The target was the sulfur carrier protein ThiS from Burkholderiales: MKQITVNGEPRDVAEGTTLAQLVEALGQAPQALATAVNGEFIARDARATVHLAEGDAVFTFQPITGG

The starting antibody Fv had these heavy and light variable domains: VH: QVQLVQSGAELKKPGSSVKVSCKASGYIISKHIINWVKQAPGQGLEWIGRIFAAIGVIHYNQDFKDKATLTVDKSTNTAYMELSSLRSEDTAVYYCARIRGLGIADWGQGTLVTVSS VL: DIQMTQSPSTLSASVGDRVTITCKASENVGTSLSWYQQKPGKAPKLLIYGNKKLDTGVPSRFSGSGSGTDFTLTISSLQPDDFATYYCGQANQTSTTFGQGTKVEVK

In silico complex, binder last:
Amino acid sequence: MKQITVNGEPRDVAEGTTLAQLVEALGQAPQALATAVNGEFIARDARATVHLAEGDAVFTFQPITGG
Amino acid sequence: QVQLVQSGAELKKPGSSVKVSCKASGYIISKHIINWVKQAPGQGLEWIGRIFAAIGVIHYNQDFKDKATLTVDKSTNTAYMELSSLRSEDTAVYYCARIRGLGIADWGQGTLVTVSS
Amino acid sequence: DIQMTQSPSTLSASVGDRVTITCKASENVGTSLSWYQQKPGKAPKLLIYGNKKLDTGVPSRFSGSGSGTDFTLTISSLQPDDFATYYCGQANQTSTTFGQGTKVEVK
């Protein structure tokens, strides 16, 4: 298990977890989120290529308020 | 080489405004979170706000929401902070800086703004 | 708002001393704490992020420990280059907060 943060809160993820898998596990629609890893914007179509490492900081943003 | 270069020192009168620039080289500034930090003479670090231009998100310290305006010009790869209605308490060095991980890693050299009558 | 309180405010030390600086958060910040070094006339320099990870080029005599609300920066054997002011800081989704700073000066 690796420990990351999501929006500043600790979270454990399995070895080899991608950003795409993390977003799915958060239970929100992938297209409704914008994401950054370690301060850098990661586009939705690139999330599957980003492997999370120990200590990574993930931020999510909802650019449109759910209606 | 990755760096942030800020505009030069400013001497201002009370009631005026100032716009401090922060130009990135070695990366696309709008794809990164850029923080602005105030340090008054002899004082600690005070966070002003941050801008994440790629997604149009700006967060302000509540104490600065009526003082500072953060923008990014993507065509010149430059972040800006404008301070309005300057007062003597606004005299400080102002830094821009990029987040790397959970830390603020790449700091500009600072811009001294002096407000005096 | 999260408040970060550092102690001590000033610390006198000699080369070779073990130096410990503490930082307390008003609420749980997990492992999102960073440490910064600043020398007069210079921009702050990131030393440690994610509570314990050394930034590139930072000497191994620096270490971070703690989690949740209580954090410590340790310099195992103080060197002449280490006389400076140190800040802790944390970032969450919407804000960043710094401690008030700890000045490490020559005894």

The site covered strand and loop residues of the target, mainly within Q3–P10, A34–F41 and E54–I64. Numbering is sequential along each chain, and every residue marked heavy or light belongs to the antibody. All structures and binding outcomes came from computer predictions, and none was measured.

The first mutant carried heavy H32Q, in CDR-H1. The starting design had no reliable pose, so the histidine had no assignable contacts. Predicted binding was about the same, and the pose stayed uncertain with glutamine.

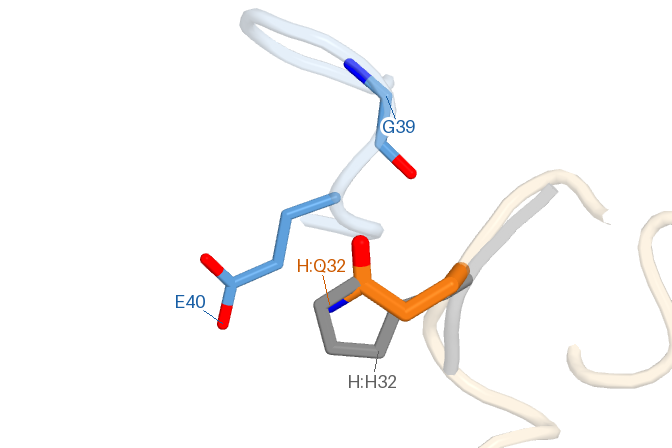
Heavy H32Q near target G39 and E40, with the old side chain in gray, the new one in orange and target residues in blue. In every panel, a dashed line is a polar contact in that particular model; some don't hold up in repeat predictions, and the text doesn't count them.

Heavy I33V shortened the next residue, whose partners were also unknown. This was predicted to weaken binding. Without a settled pose, no contact could explain the loss.

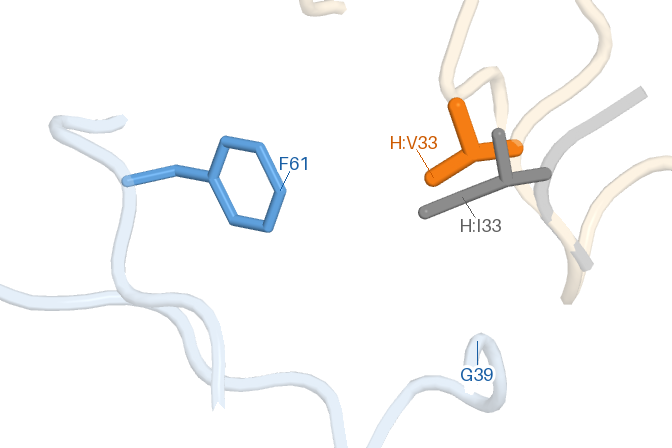
Heavy I33V near target G39 and F61.

Light K53G removed a CDR-L2 lysine with no established partner. Predicted binding hardly moved and the pose remained unresolved, suggesting that the lysine contributed little.

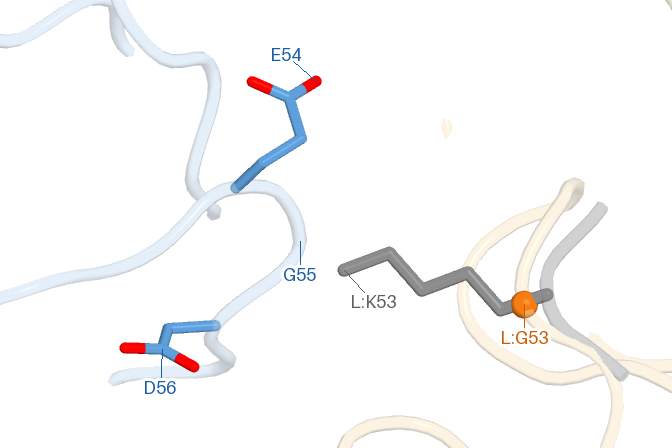
Light K53G near target E54, G55 and D56.

Heavy H32Y replaced the still unplaced histidine with a larger ring. The mutant performed much like the start in silico. The tyrosine lay against target E40 and hydrogen-bonded to it, but the edit was not kept.

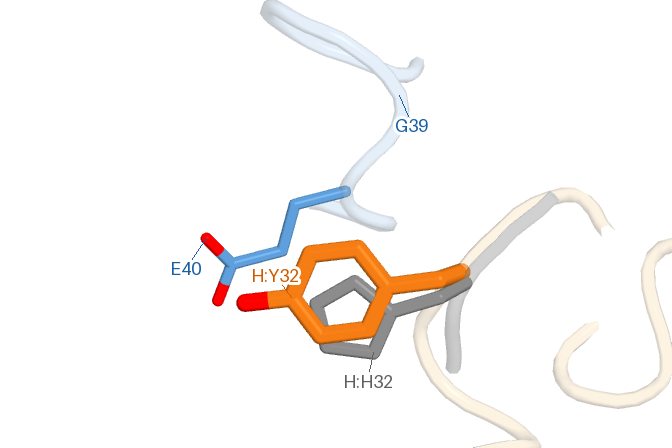
Heavy H32Y near target G39 and E40.

Light K53R came together with light Q93L, in CDR-L3; neither old residue had dependable contacts. The pair was predicted to strengthen binding and became the working design. Light R53 formed a salt bridge with target E54 and rested on target G55, while light L93 met target F61. Either the charge pairing or the hydrophobic contact could have helped, and neither edit was tested alone.

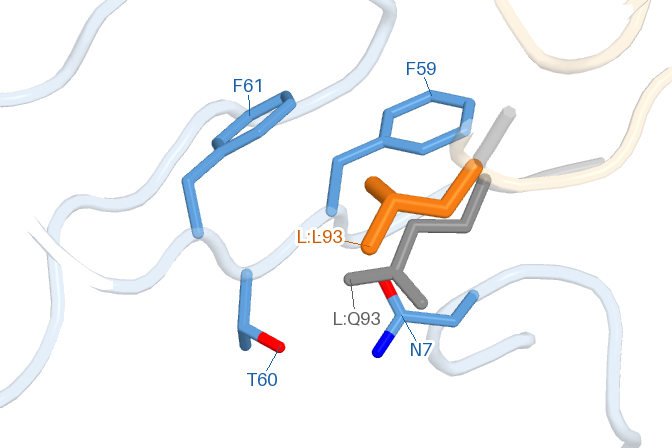
Light Q93L near target N7, F59, T60 and F61.

Light T31L changed a CDR-L1 threonine that touched target P10 and made a backbone hydrogen bond with target G8. Predicted binding was much stronger, and the edit was carried forward. Leucine retained both contacts and also reached target T5, while heavy I99 and L102 gained packing against target F59. The longer nonpolar side chain probably covered the surface formed by T5 and P10 better, which may have helped seat the heavy chain too.

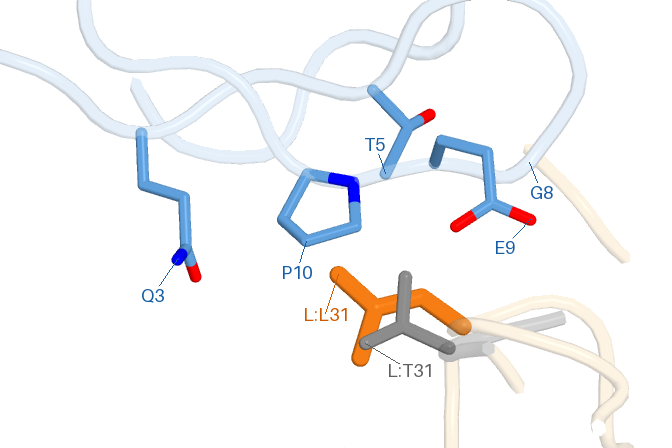
Light T31L near target Q3, T5, G8, E9 and P10.

Heavy G101Y added a ring in CDR-H3, where glycine had made only a backbone hydrogen bond with target N38. This mutant outperformed the working design by a wide margin in silico and replaced it. Tyrosine preserved the bond and also packed against N38, although heavy I33 lost a backbone hydrogen bond with target G39. The ring likely buried surface that glycine left open, and giving up glycine's flexibility may have steadied the loop.

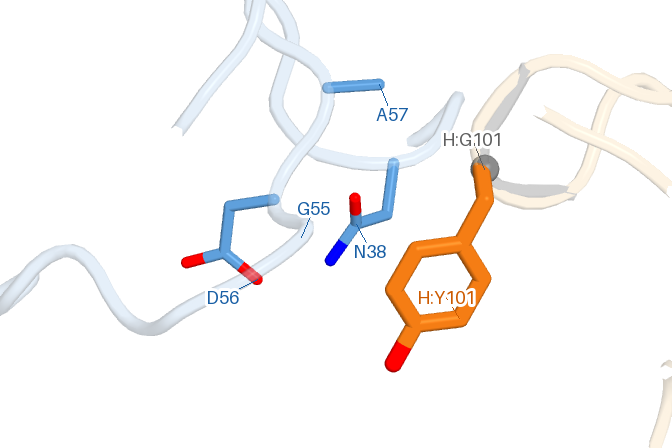
Heavy G101Y near target N38, G55, D56 and A57.

Heavy I33L reshaped a side chain that only grazed target G39 and F61. Predicted binding was essentially unchanged, so isoleucine stayed. Leucine sat more fully against both residues, and heavy H32 gained a hydrogen bond to the G39 backbone. Given the earlier valine result, side-chain size may have mattered more here than branching.

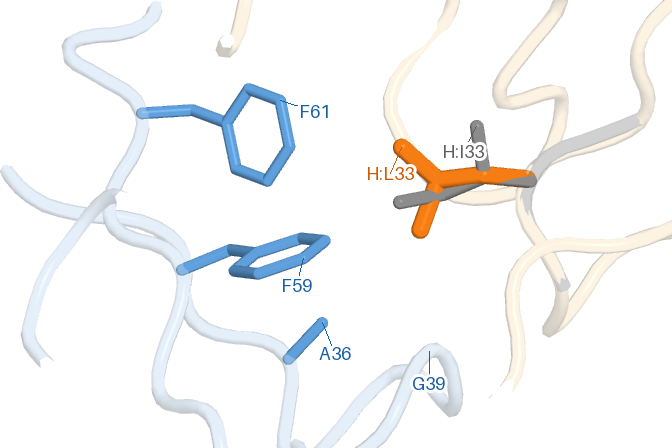
Heavy I33L near target A36, G39, F59 and F61.

Heavy V57I, in CDR-H2, was paired with heavy A105G, in CDR-H3. Neither original residue touched the target consistently. The mutant was expected to be a weaker binder and was dropped. Heavy I57 reached target F61 and heavy I33 regained its backbone bond with target G39, but heavy G105 made no lasting contact and light L93 lost the packing it had by then with target N7. The isoleucine may have shifted the pose, or the glycine may have loosened its loop; the two effects could not be separated.

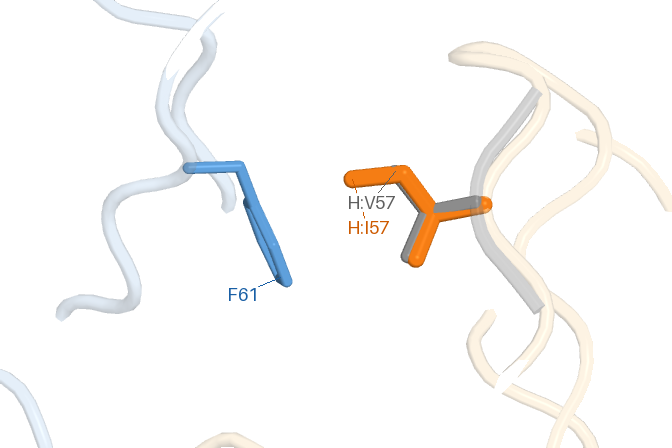
Heavy V57I near target F61.

Heavy I58L altered another CDR-H2 residue with no persistent target contact. Predicted binding held level, and the edit was set aside. Leucine likewise stayed off the target, which probably explained the tolerance, though neighboring heavy V57 now touched target F61.

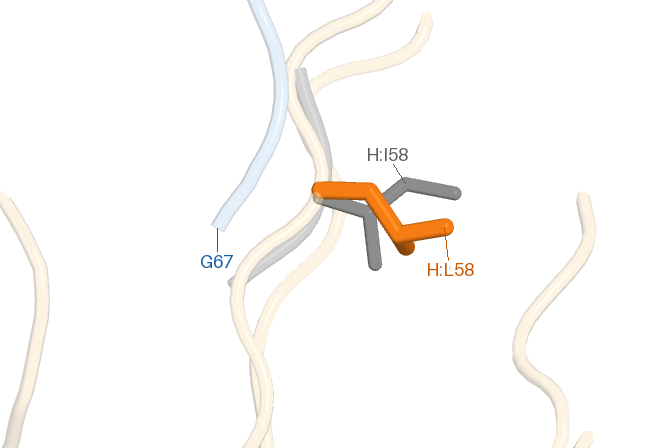
Heavy I58L with target G67.

Heavy I99Y replaced a CDR-H3 isoleucine that rested on target G39 and F59. It was predicted to weaken binding sharply and was discarded. Tyrosine held only the F59 contact. Heavy I55 came away from target A34, and two backbone bonds disappeared, from heavy Y101 to target N38 and from light L31 to target G8, although heavy I33 gained its bond to G39. Losses across both chains suggested that the ring was too bulky for this spot and displaced the interface.

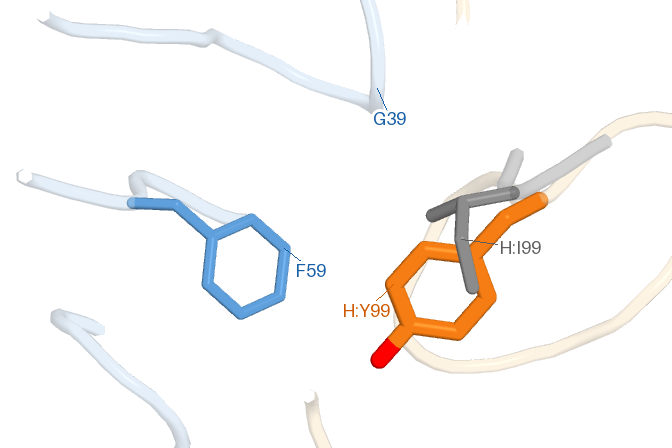
Heavy I99Y near target G39 and F59.

The next mutant combined heavy I33V with heavy I55L. Heavy I33 had brushed target G39 and F61, while heavy I55, in CDR-H2, lay against target A34, F41 and F61. The pair underperformed severely in silico and was not kept. Heavy L55 had the same three partners and heavy V33 made a backbone bond with G39, but heavy I99 lost target G39 and F59, and heavy Y101 lost its bond to target N38. A small change in shape apparently unseated CDR-H3. The valine had been unfavorable alone in the starting design, so the leucine could not be singled out.

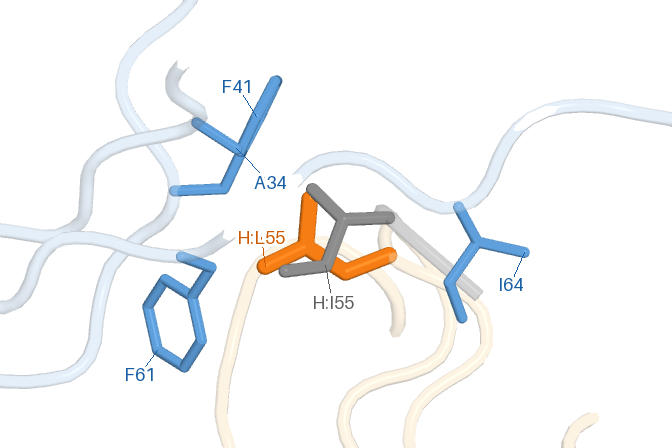
Heavy I55L near target A34, F41, F61 and I64.

Light G30Y enlarged a CDR-L1 glycine that made only glancing contact with target G8 and E9. There was no appreciable change in predicted binding, and glycine stayed. The ring lay against target E9 and P10, perhaps too exposed at the rim to add much.

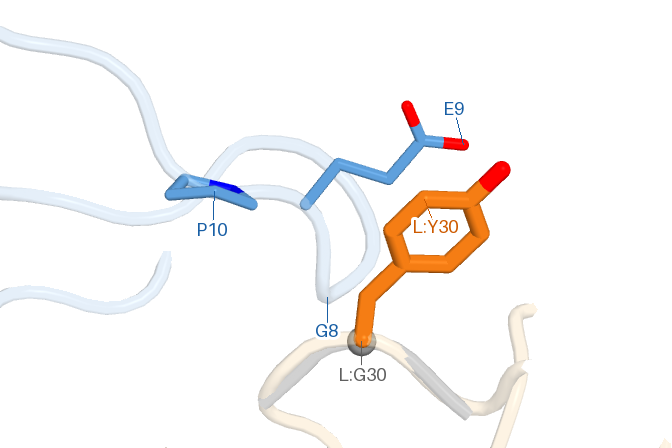
Light G30Y near target G8, E9 and P10.

Heavy H32Q was tried again, now with the histidine resting on target E40. The mutant roughly matched the working design in silico and was not adopted. Glutamine only skimmed target G39 and E40, while heavy K31 gained packing on target F41 and heavy I33 bonded to the G39 backbone. As with tyrosine earlier, the identity of this side chain seemed to matter little.

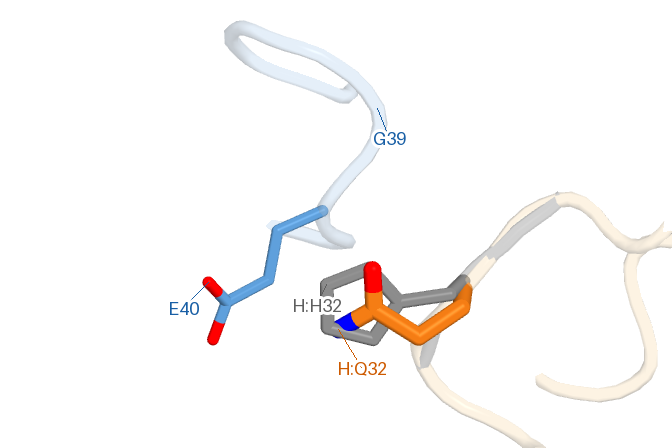
Heavy H32Q near target G39 and E40.

Light L31K put a charge in place of the leucine that covered target T5 and P10 and shared a backbone bond with target G8. Predicted binding was far weaker, so leucine stayed. Lysine kept all of these contacts, so they did not explain the drop. Since leucine also outperformed threonine in silico, the position probably favored a sizable nonpolar group, and partly burying a charge may have been costly.

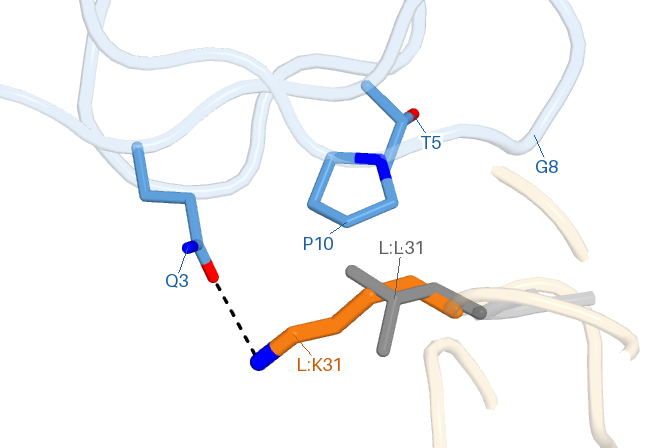
Light L31K near target Q3, T5, G8 and P10.

The best design overall carried heavy G101Y with light T31L, K53R and Q93L. It had a confidently modelled interface and was expected to be a much stronger binder than the start.

Its sequences were: VH: QVQLVQSGAELKKPGSSVKVSCKASGYIISKHIINWVKQAPGQGLEWIGRIFAAIGVIHYNQDFKDKATLTVDKSTNTAYMELSSLRSEDTAVYYCARIRYLGIADWGQGTLVTVSS VL: DIQMTQSPSTLSASVGDRVTITCKASENVGLSLSWYQQKPGKAPKLLIYGNKRLDTGVPSRFSGSGSGTDFTLTISSLQPDDFATYYCGQANLTSTTFGQGTKVEVK

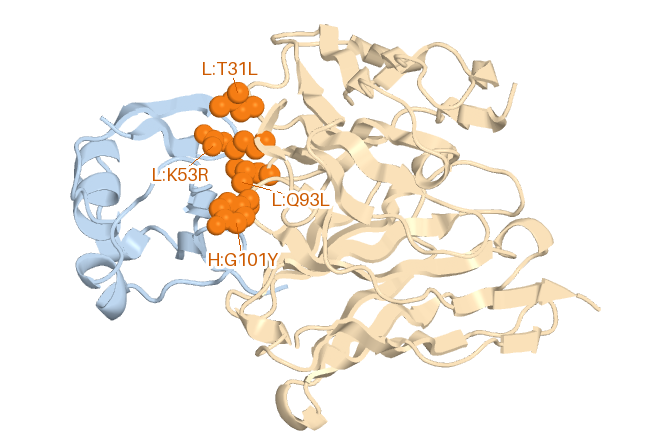
The final complex, with the target in pale blue, the antibody in pale orange and side chains that differ from the start as orange spheres.

The predictions favored hydrophobic coverage of the target, held in register by backbone hydrogen bonds. The clearest preferences were for leucine at light 31, over target T5 and P10, tyrosine at heavy 101, against target N38, and a compact isoleucine at heavy 99, on target G39 and F59. Heavy F52, A54 and I55 together covered the target's A34, A36, F41 and F61 patch, and heavy L102 spanned target T5, A57 and F59. Backbone bonds joined light L31 to target G8, heavy Y101 to target N38 and heavy K31 to target F41. Arginine at light 53, paired with target E54, and leucine at light 93, finally resting on target N7, were supported only jointly.

The predictions argued against lysine at light 31, tyrosine at heavy 99, valine at heavy 33 (alone or with heavy I55L), and heavy V57I combined with A105G. Heavy 32, heavy 58 and light 30 tolerated the edits tried without benefit. Extra contacts alone did not ensure stronger predicted binding, and the favored side chains were those that added coverage while leaving the packing on target F59 and the backbone bonds to target G8 and N38 in place.